Client: What is the target, and where does the antibody sit?

Consultant: It is the toxin RelG from Mycobacterium tuberculosis. The antibody Fv covers a mostly helical patch, along with neighbouring strand and loop residues and the C-terminal tail.

Client: Here is RelG: MPYTVRFTTTARRDLHKLPPRILAAVVEFAFGDLSREPLRVGKPLRRELAGTFSARRGTYRLLYRIDDEHTTVVILRVDHRADIYRR

And the starting Fv: VH: EVQLVQSGAEVKKPGSSVKVSCKASGGNFRRYSFSWVRQAPGQGLEWMGVIIPIYDYTNYAQKFQGRVTITADESTSTAYMELSSLRSEDTAVYYCARLGGGVDGFAYWGQGTLVTVSS VL: NFMLTQPHSVSESPGKTVTISCTRSSGSIRRSPVQWYQQRPGSAPTTVIYEDSKRPSGVPDRFSGSIDSSSNSASLTISGLKTEDEADYYCQSYDLDTDVDVFGGGTKLTVL

Consultant: The structures and the changes in binding are all predictions, not measurements. Numbering is sequential along each chain. HC and LC mark the antibody's heavy and light chains; residues without a chain label are RelG's.

Client: How does LC R31Y with LC D101E fare?

Consultant: It ranks worse than the start, which remains our template. LC R31 in CDR-L1 only grazes RelG, while LC D101 in CDR-L3 forms a salt bridge with R21. The mutant cannot be placed reliably, so contacts offer no explanation.

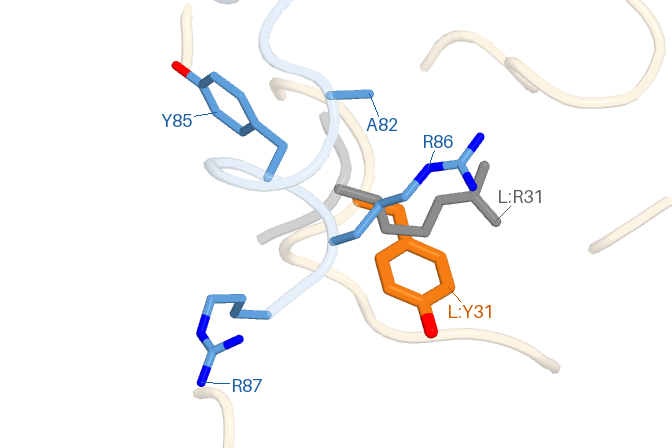
LC R31Y near RelG A82, Y85, R86 and R87, with the old side chain gray, the new one orange and target residues blue. Here and below, any dashes link polar atoms that lie close in one sampled model; the text goes by what most predictions agree on, which may be fewer bonds.

Client: What about HC S33T, in CDR-H1?

Consultant: It ranks slightly better and becomes the template. Serine just brushes A24, whereas threonine hydrogen-bonds through its backbone to E28. Its branched side chain may steady the loop, although contacts from HC Y55 to V27 and HC L99 to A25 disappear.

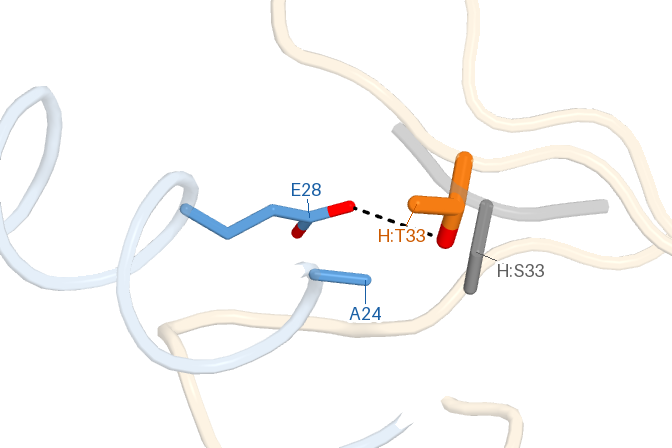
HC S33T beside RelG A24 and E28.

Client: And HC R31Y with HC L99F?

Consultant: That pair ranks worse. In the template, HC R31 rests against V27 and F31, and HC L99 in CDR-H3 against R21. The rings might crowd the helix, but there is no trustworthy structure to confirm that or separate their effects.

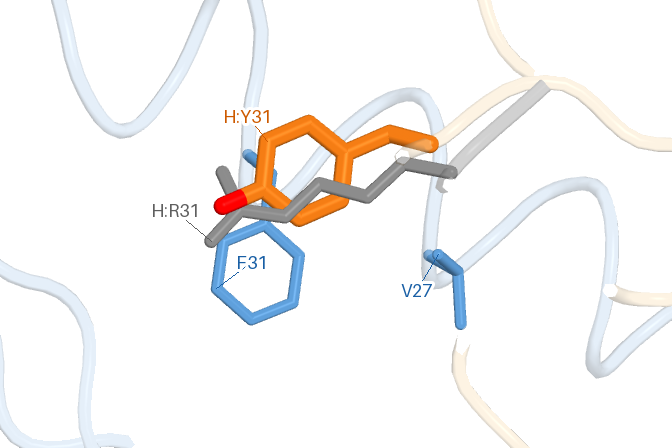
HC R31Y with RelG V27 and F31.

Client: Suppose HC R31H comes with HC Y32F.

Consultant: The mutant ranks slightly better, and both replacements stay. Histidine keeps the F31 contact but gives up V27; phenylalanine, like tyrosine, only skims E28. Nearby, HC L99 gains A24 and A25, and HC D104 leans on R21, suggesting a closer fit to the helix.

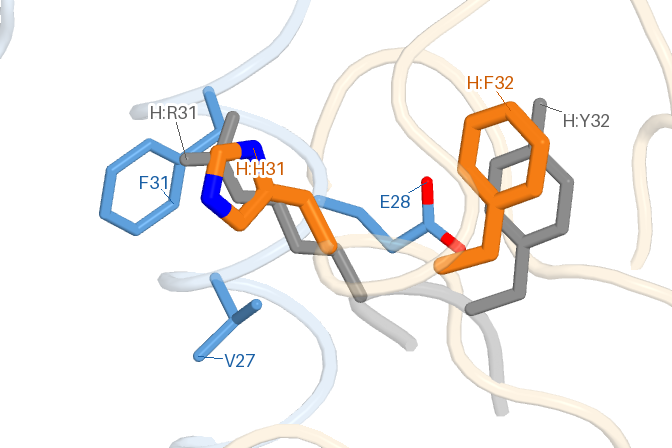
HC R31H and HC Y32F near RelG V27, E28 and F31.

Client: What do HC L99E and LC D52Y do?

Consultant: Together they rank far worse. HC L99 covers R21, A24 and A25, while LC D52 in CDR-L2 has no consistent partner. Burying a charge against two alanines is plausibly costly, but the mutant has no dependable pose and either replacement could contribute.

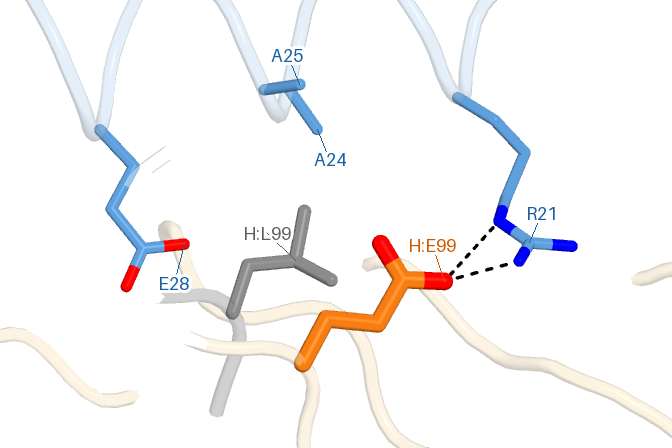
HC L99E among RelG R21, A24, A25 and E28.

Client: How about LC Y94F, in CDR-L3?

Consultant: Slightly worse, so tyrosine stays. The ring still lies against R21, but without the hydroxyl it loses the hydrogen bond to that residue's backbone. HC D104 also loses its salt bridge to R21, so the hydroxyl may help position the arginine.

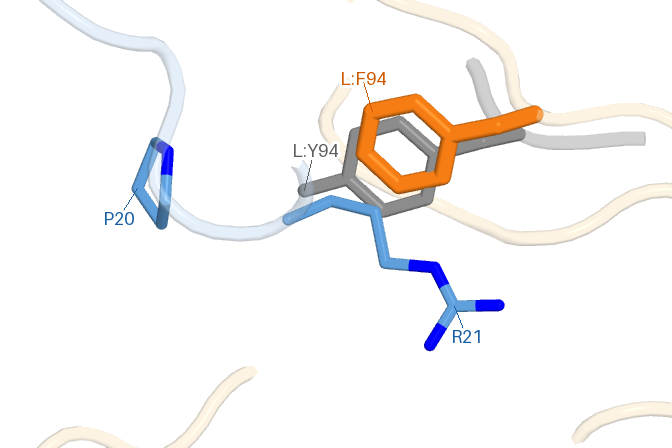
LC Y94F beside RelG P20 and R21.

Client: What if we revert with HC H31R and HC T33S?

Consultant: The ranking is worse. Arginine regains V27, but serine gives up threonine's hydrogen bonds to E28 and most of its contact with A24. Those losses may matter, though the pair doesn't isolate them.

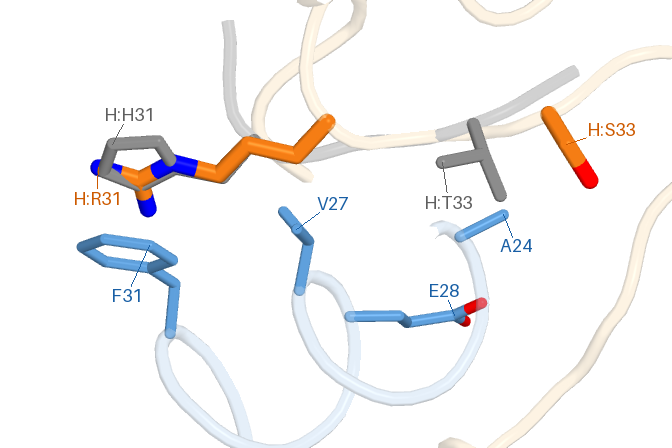
HC H31R and HC T33S with RelG A24, V27, E28 and F31.

Client: And HC H31R alone?

Consultant: That also ranks worse, so histidine stays. Arginine reaches V27 as well as F31, yet HC T33 loses a hydrogen bond to E28, and HC L99 leaves A24 and A25. The compact histidine seems to let its neighbours sit better.

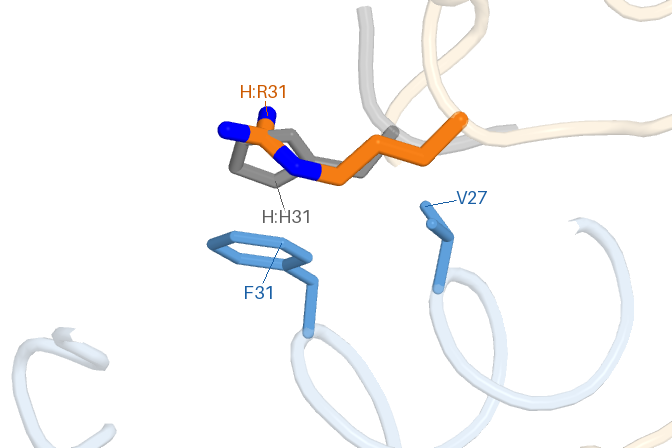
HC H31R near RelG V27 and F31.

Client: Where does HC G105A with LC R30G land?

Consultant: It ranks better and is the new template. HC A105 in CDR-H3 lightly meets R21, where glycine has no regular contact. LC G30 grazes Y85 and R86 instead of A82, and LC P33 gains Y85. Alanine may stiffen its loop, or removing arginine may ease repulsion from the basic tail; neither is tested alone.

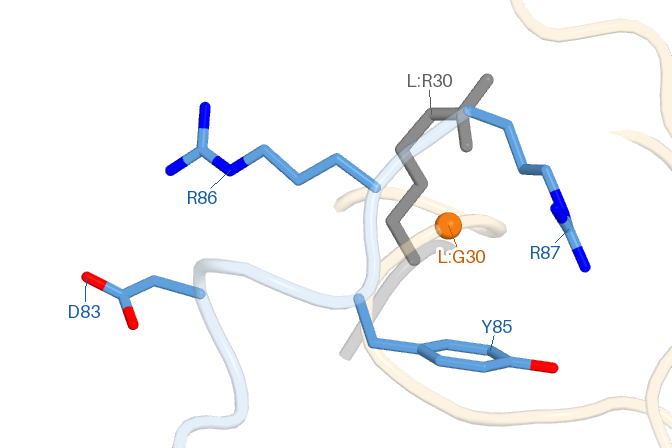
LC R30G near RelG D83, Y85, R86 and R87.

Client: What happens with LC E51Y, in CDR-L2?

Consultant: The ranking hardly moves, and the template stands. Tyrosine keeps glutamate's contact with G58 and adds R57, but HC L99 loses E28. Gains and losses may cancel.

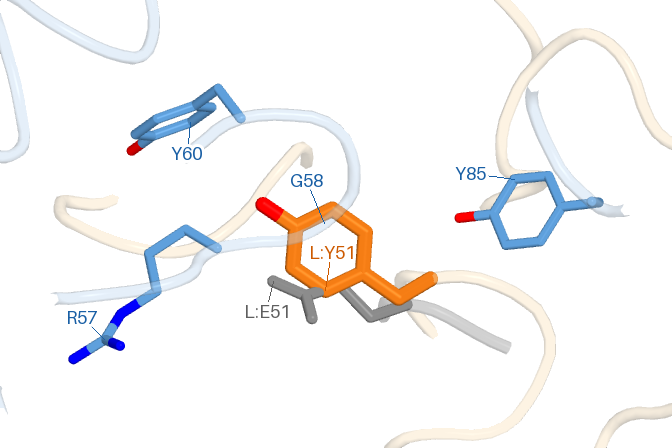
LC E51Y with RelG R57, G58, Y60 and Y85.

Client: And HC L99Q?

Consultant: It ranks far worse. Leucine nestles against R21, A24, A25 and E28, which glutamine scarcely reaches. The hydrogen bonds from HC T33 to E28 and the salt bridge from HC D104 to R21 also vanish. A polar amide apparently suits this alanine patch poorly, unsettling the interactions around it.

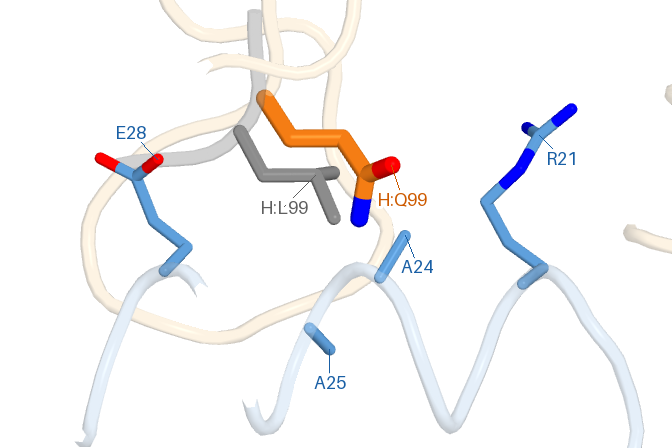
HC L99Q among RelG R21, A24, A25 and E28.

Client: How does HC H31K with HC N59L compare?

Consultant: Worse than the template. Lysine retains F31, and leucine gives a previously unengaged CDR-H2 position contact with P20. However, HC Y57 shifts from P20 to L23, HC L99 loses E28 and LC L96 loses P19. Which replacement is responsible is unclear.

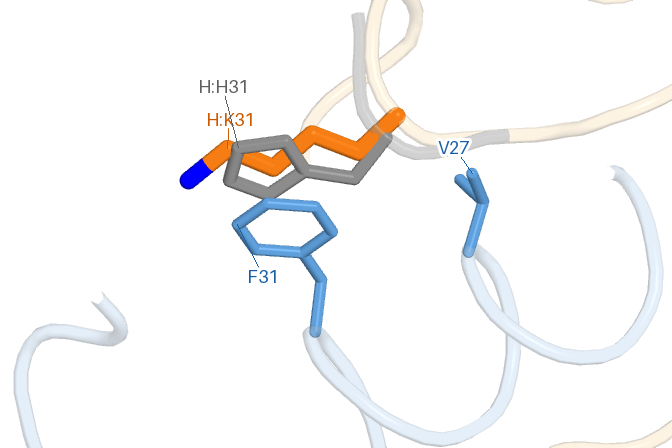
HC H31K beside RelG V27 and F31.

Client: What of LC T98N with LC D101E?

Consultant: This mutant ranks better, and both carry forward. Neither side chain at LC 98 steadily engages RelG, and the longer glutamate keeps aspartate's salt bridge to R21, so contacts don't explain the gain. It does hint that LC R31Y is the liability in the earlier pairing with LC D101E, though the templates differ.

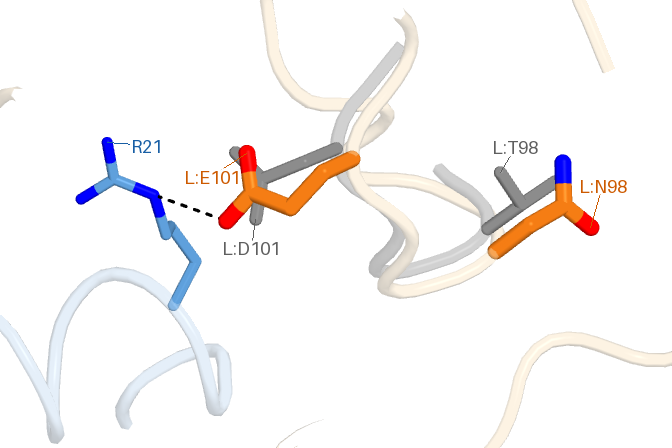
LC D101E and LC T98N with RelG R21.

Client: And HC Y57I, in CDR-H2?

Consultant: It ranks far better and takes over as template. Tyrosine lies against P20, whereas isoleucine merely brushes L23. Elsewhere, HC Y55 gains L15, and HC G101 forms a backbone-to-backbone hydrogen bond with D33. The benefit is probably indirect, with the smaller side chain letting the loops settle.

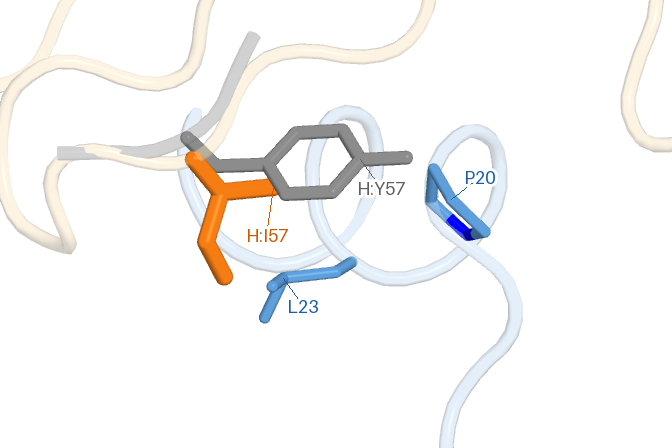
HC Y57I near RelG P20 and L23.

Client: What does HC N59F change?

Consultant: It ranks about level and is not kept. Asparagine already meets P20 in this template, as does phenylalanine. LC R31 picks up Y85 while LC P33 releases it, which looks like an exchange of contacts.

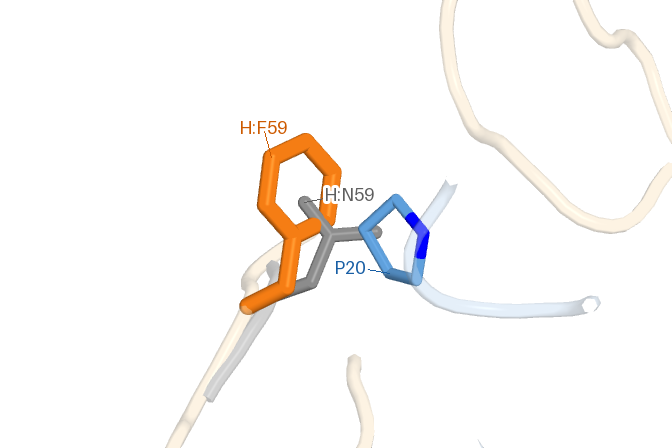
HC N59F beside RelG P20.

Client: How about LC G30W?

Consultant: The ranking is essentially unchanged, so glycine stays. Where glycine only skims the tail, tryptophan lies against I84 and R87, and its backbone hydrogen-bonds to R87. LC P33 loses Y85. The tail may be flexible enough to rearrange without net benefit.

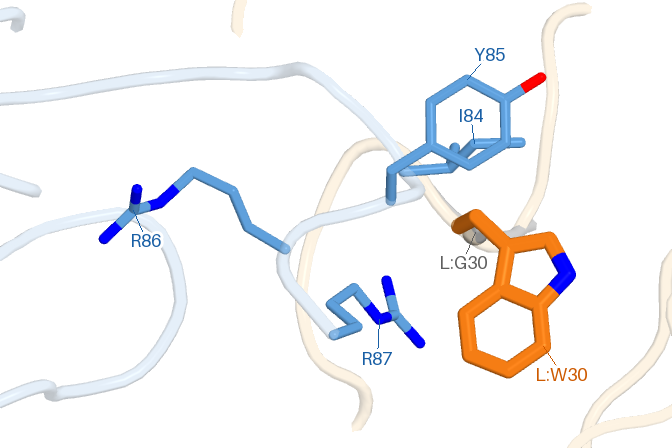
LC G30W with RelG I84, Y85, R86 and R87.

Client: Which design is best overall?

Consultant: The one with HC R31H, Y32F, S33T, Y57I and G105A on the heavy chain, and LC R30G, T98N and D101E on the light. It ranks far better than the start, with a confidently predicted interface: VH: EVQLVQSGAEVKKPGSSVKVSCKASGGNFRHFTFSWVRQAPGQGLEWMGVIIPIYDITNYAQKFQGRVTITADESTSTAYMELSSLRSEDTAVYYCARLGGGVDAFAYWGQGTLVTVSS VL: NFMLTQPHSVSESPGKTVTISCTRSSGSIGRSPVQWYQQRPGSAPTTVIYEDSKRPSGVPDRFSGSIDSSSNSASLTISGLKTEDEADYYCQSYDLDNDVEVFGGGTKLTVL

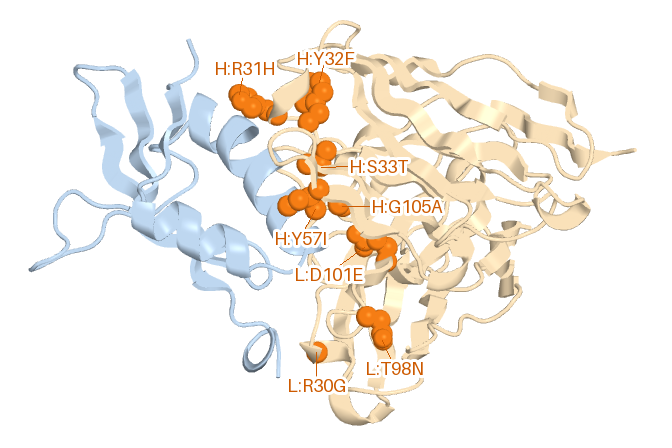
The whole final complex, with RelG pale blue, the Fv pale orange and side chains that differ from the start as orange spheres.

Client: So what does RelG want from a binder?

Consultant: The predictions favor a nonpolar grip on the helix from P20 to F31, with complementary charges alongside. Leucine at HC 99 covers A24 and A25, while HC I52, HC I54 and HC Y55 together cover L23, V27 and F31. R21 takes acidic partners, HC D104 and LC E101, plus the hydroxyl of LC Y94. E28 pairs with HC R98 and hydrogen-bonds to HC T33.

They also favor histidine over arginine at HC 31, and isoleucine over tyrosine at HC 57. Avoid polar or charged side chains at HC 99, and be wary of a ring there. Adding aromatics at LC 30, LC 51 or HC 59 reshuffles contacts without improving predicted binding.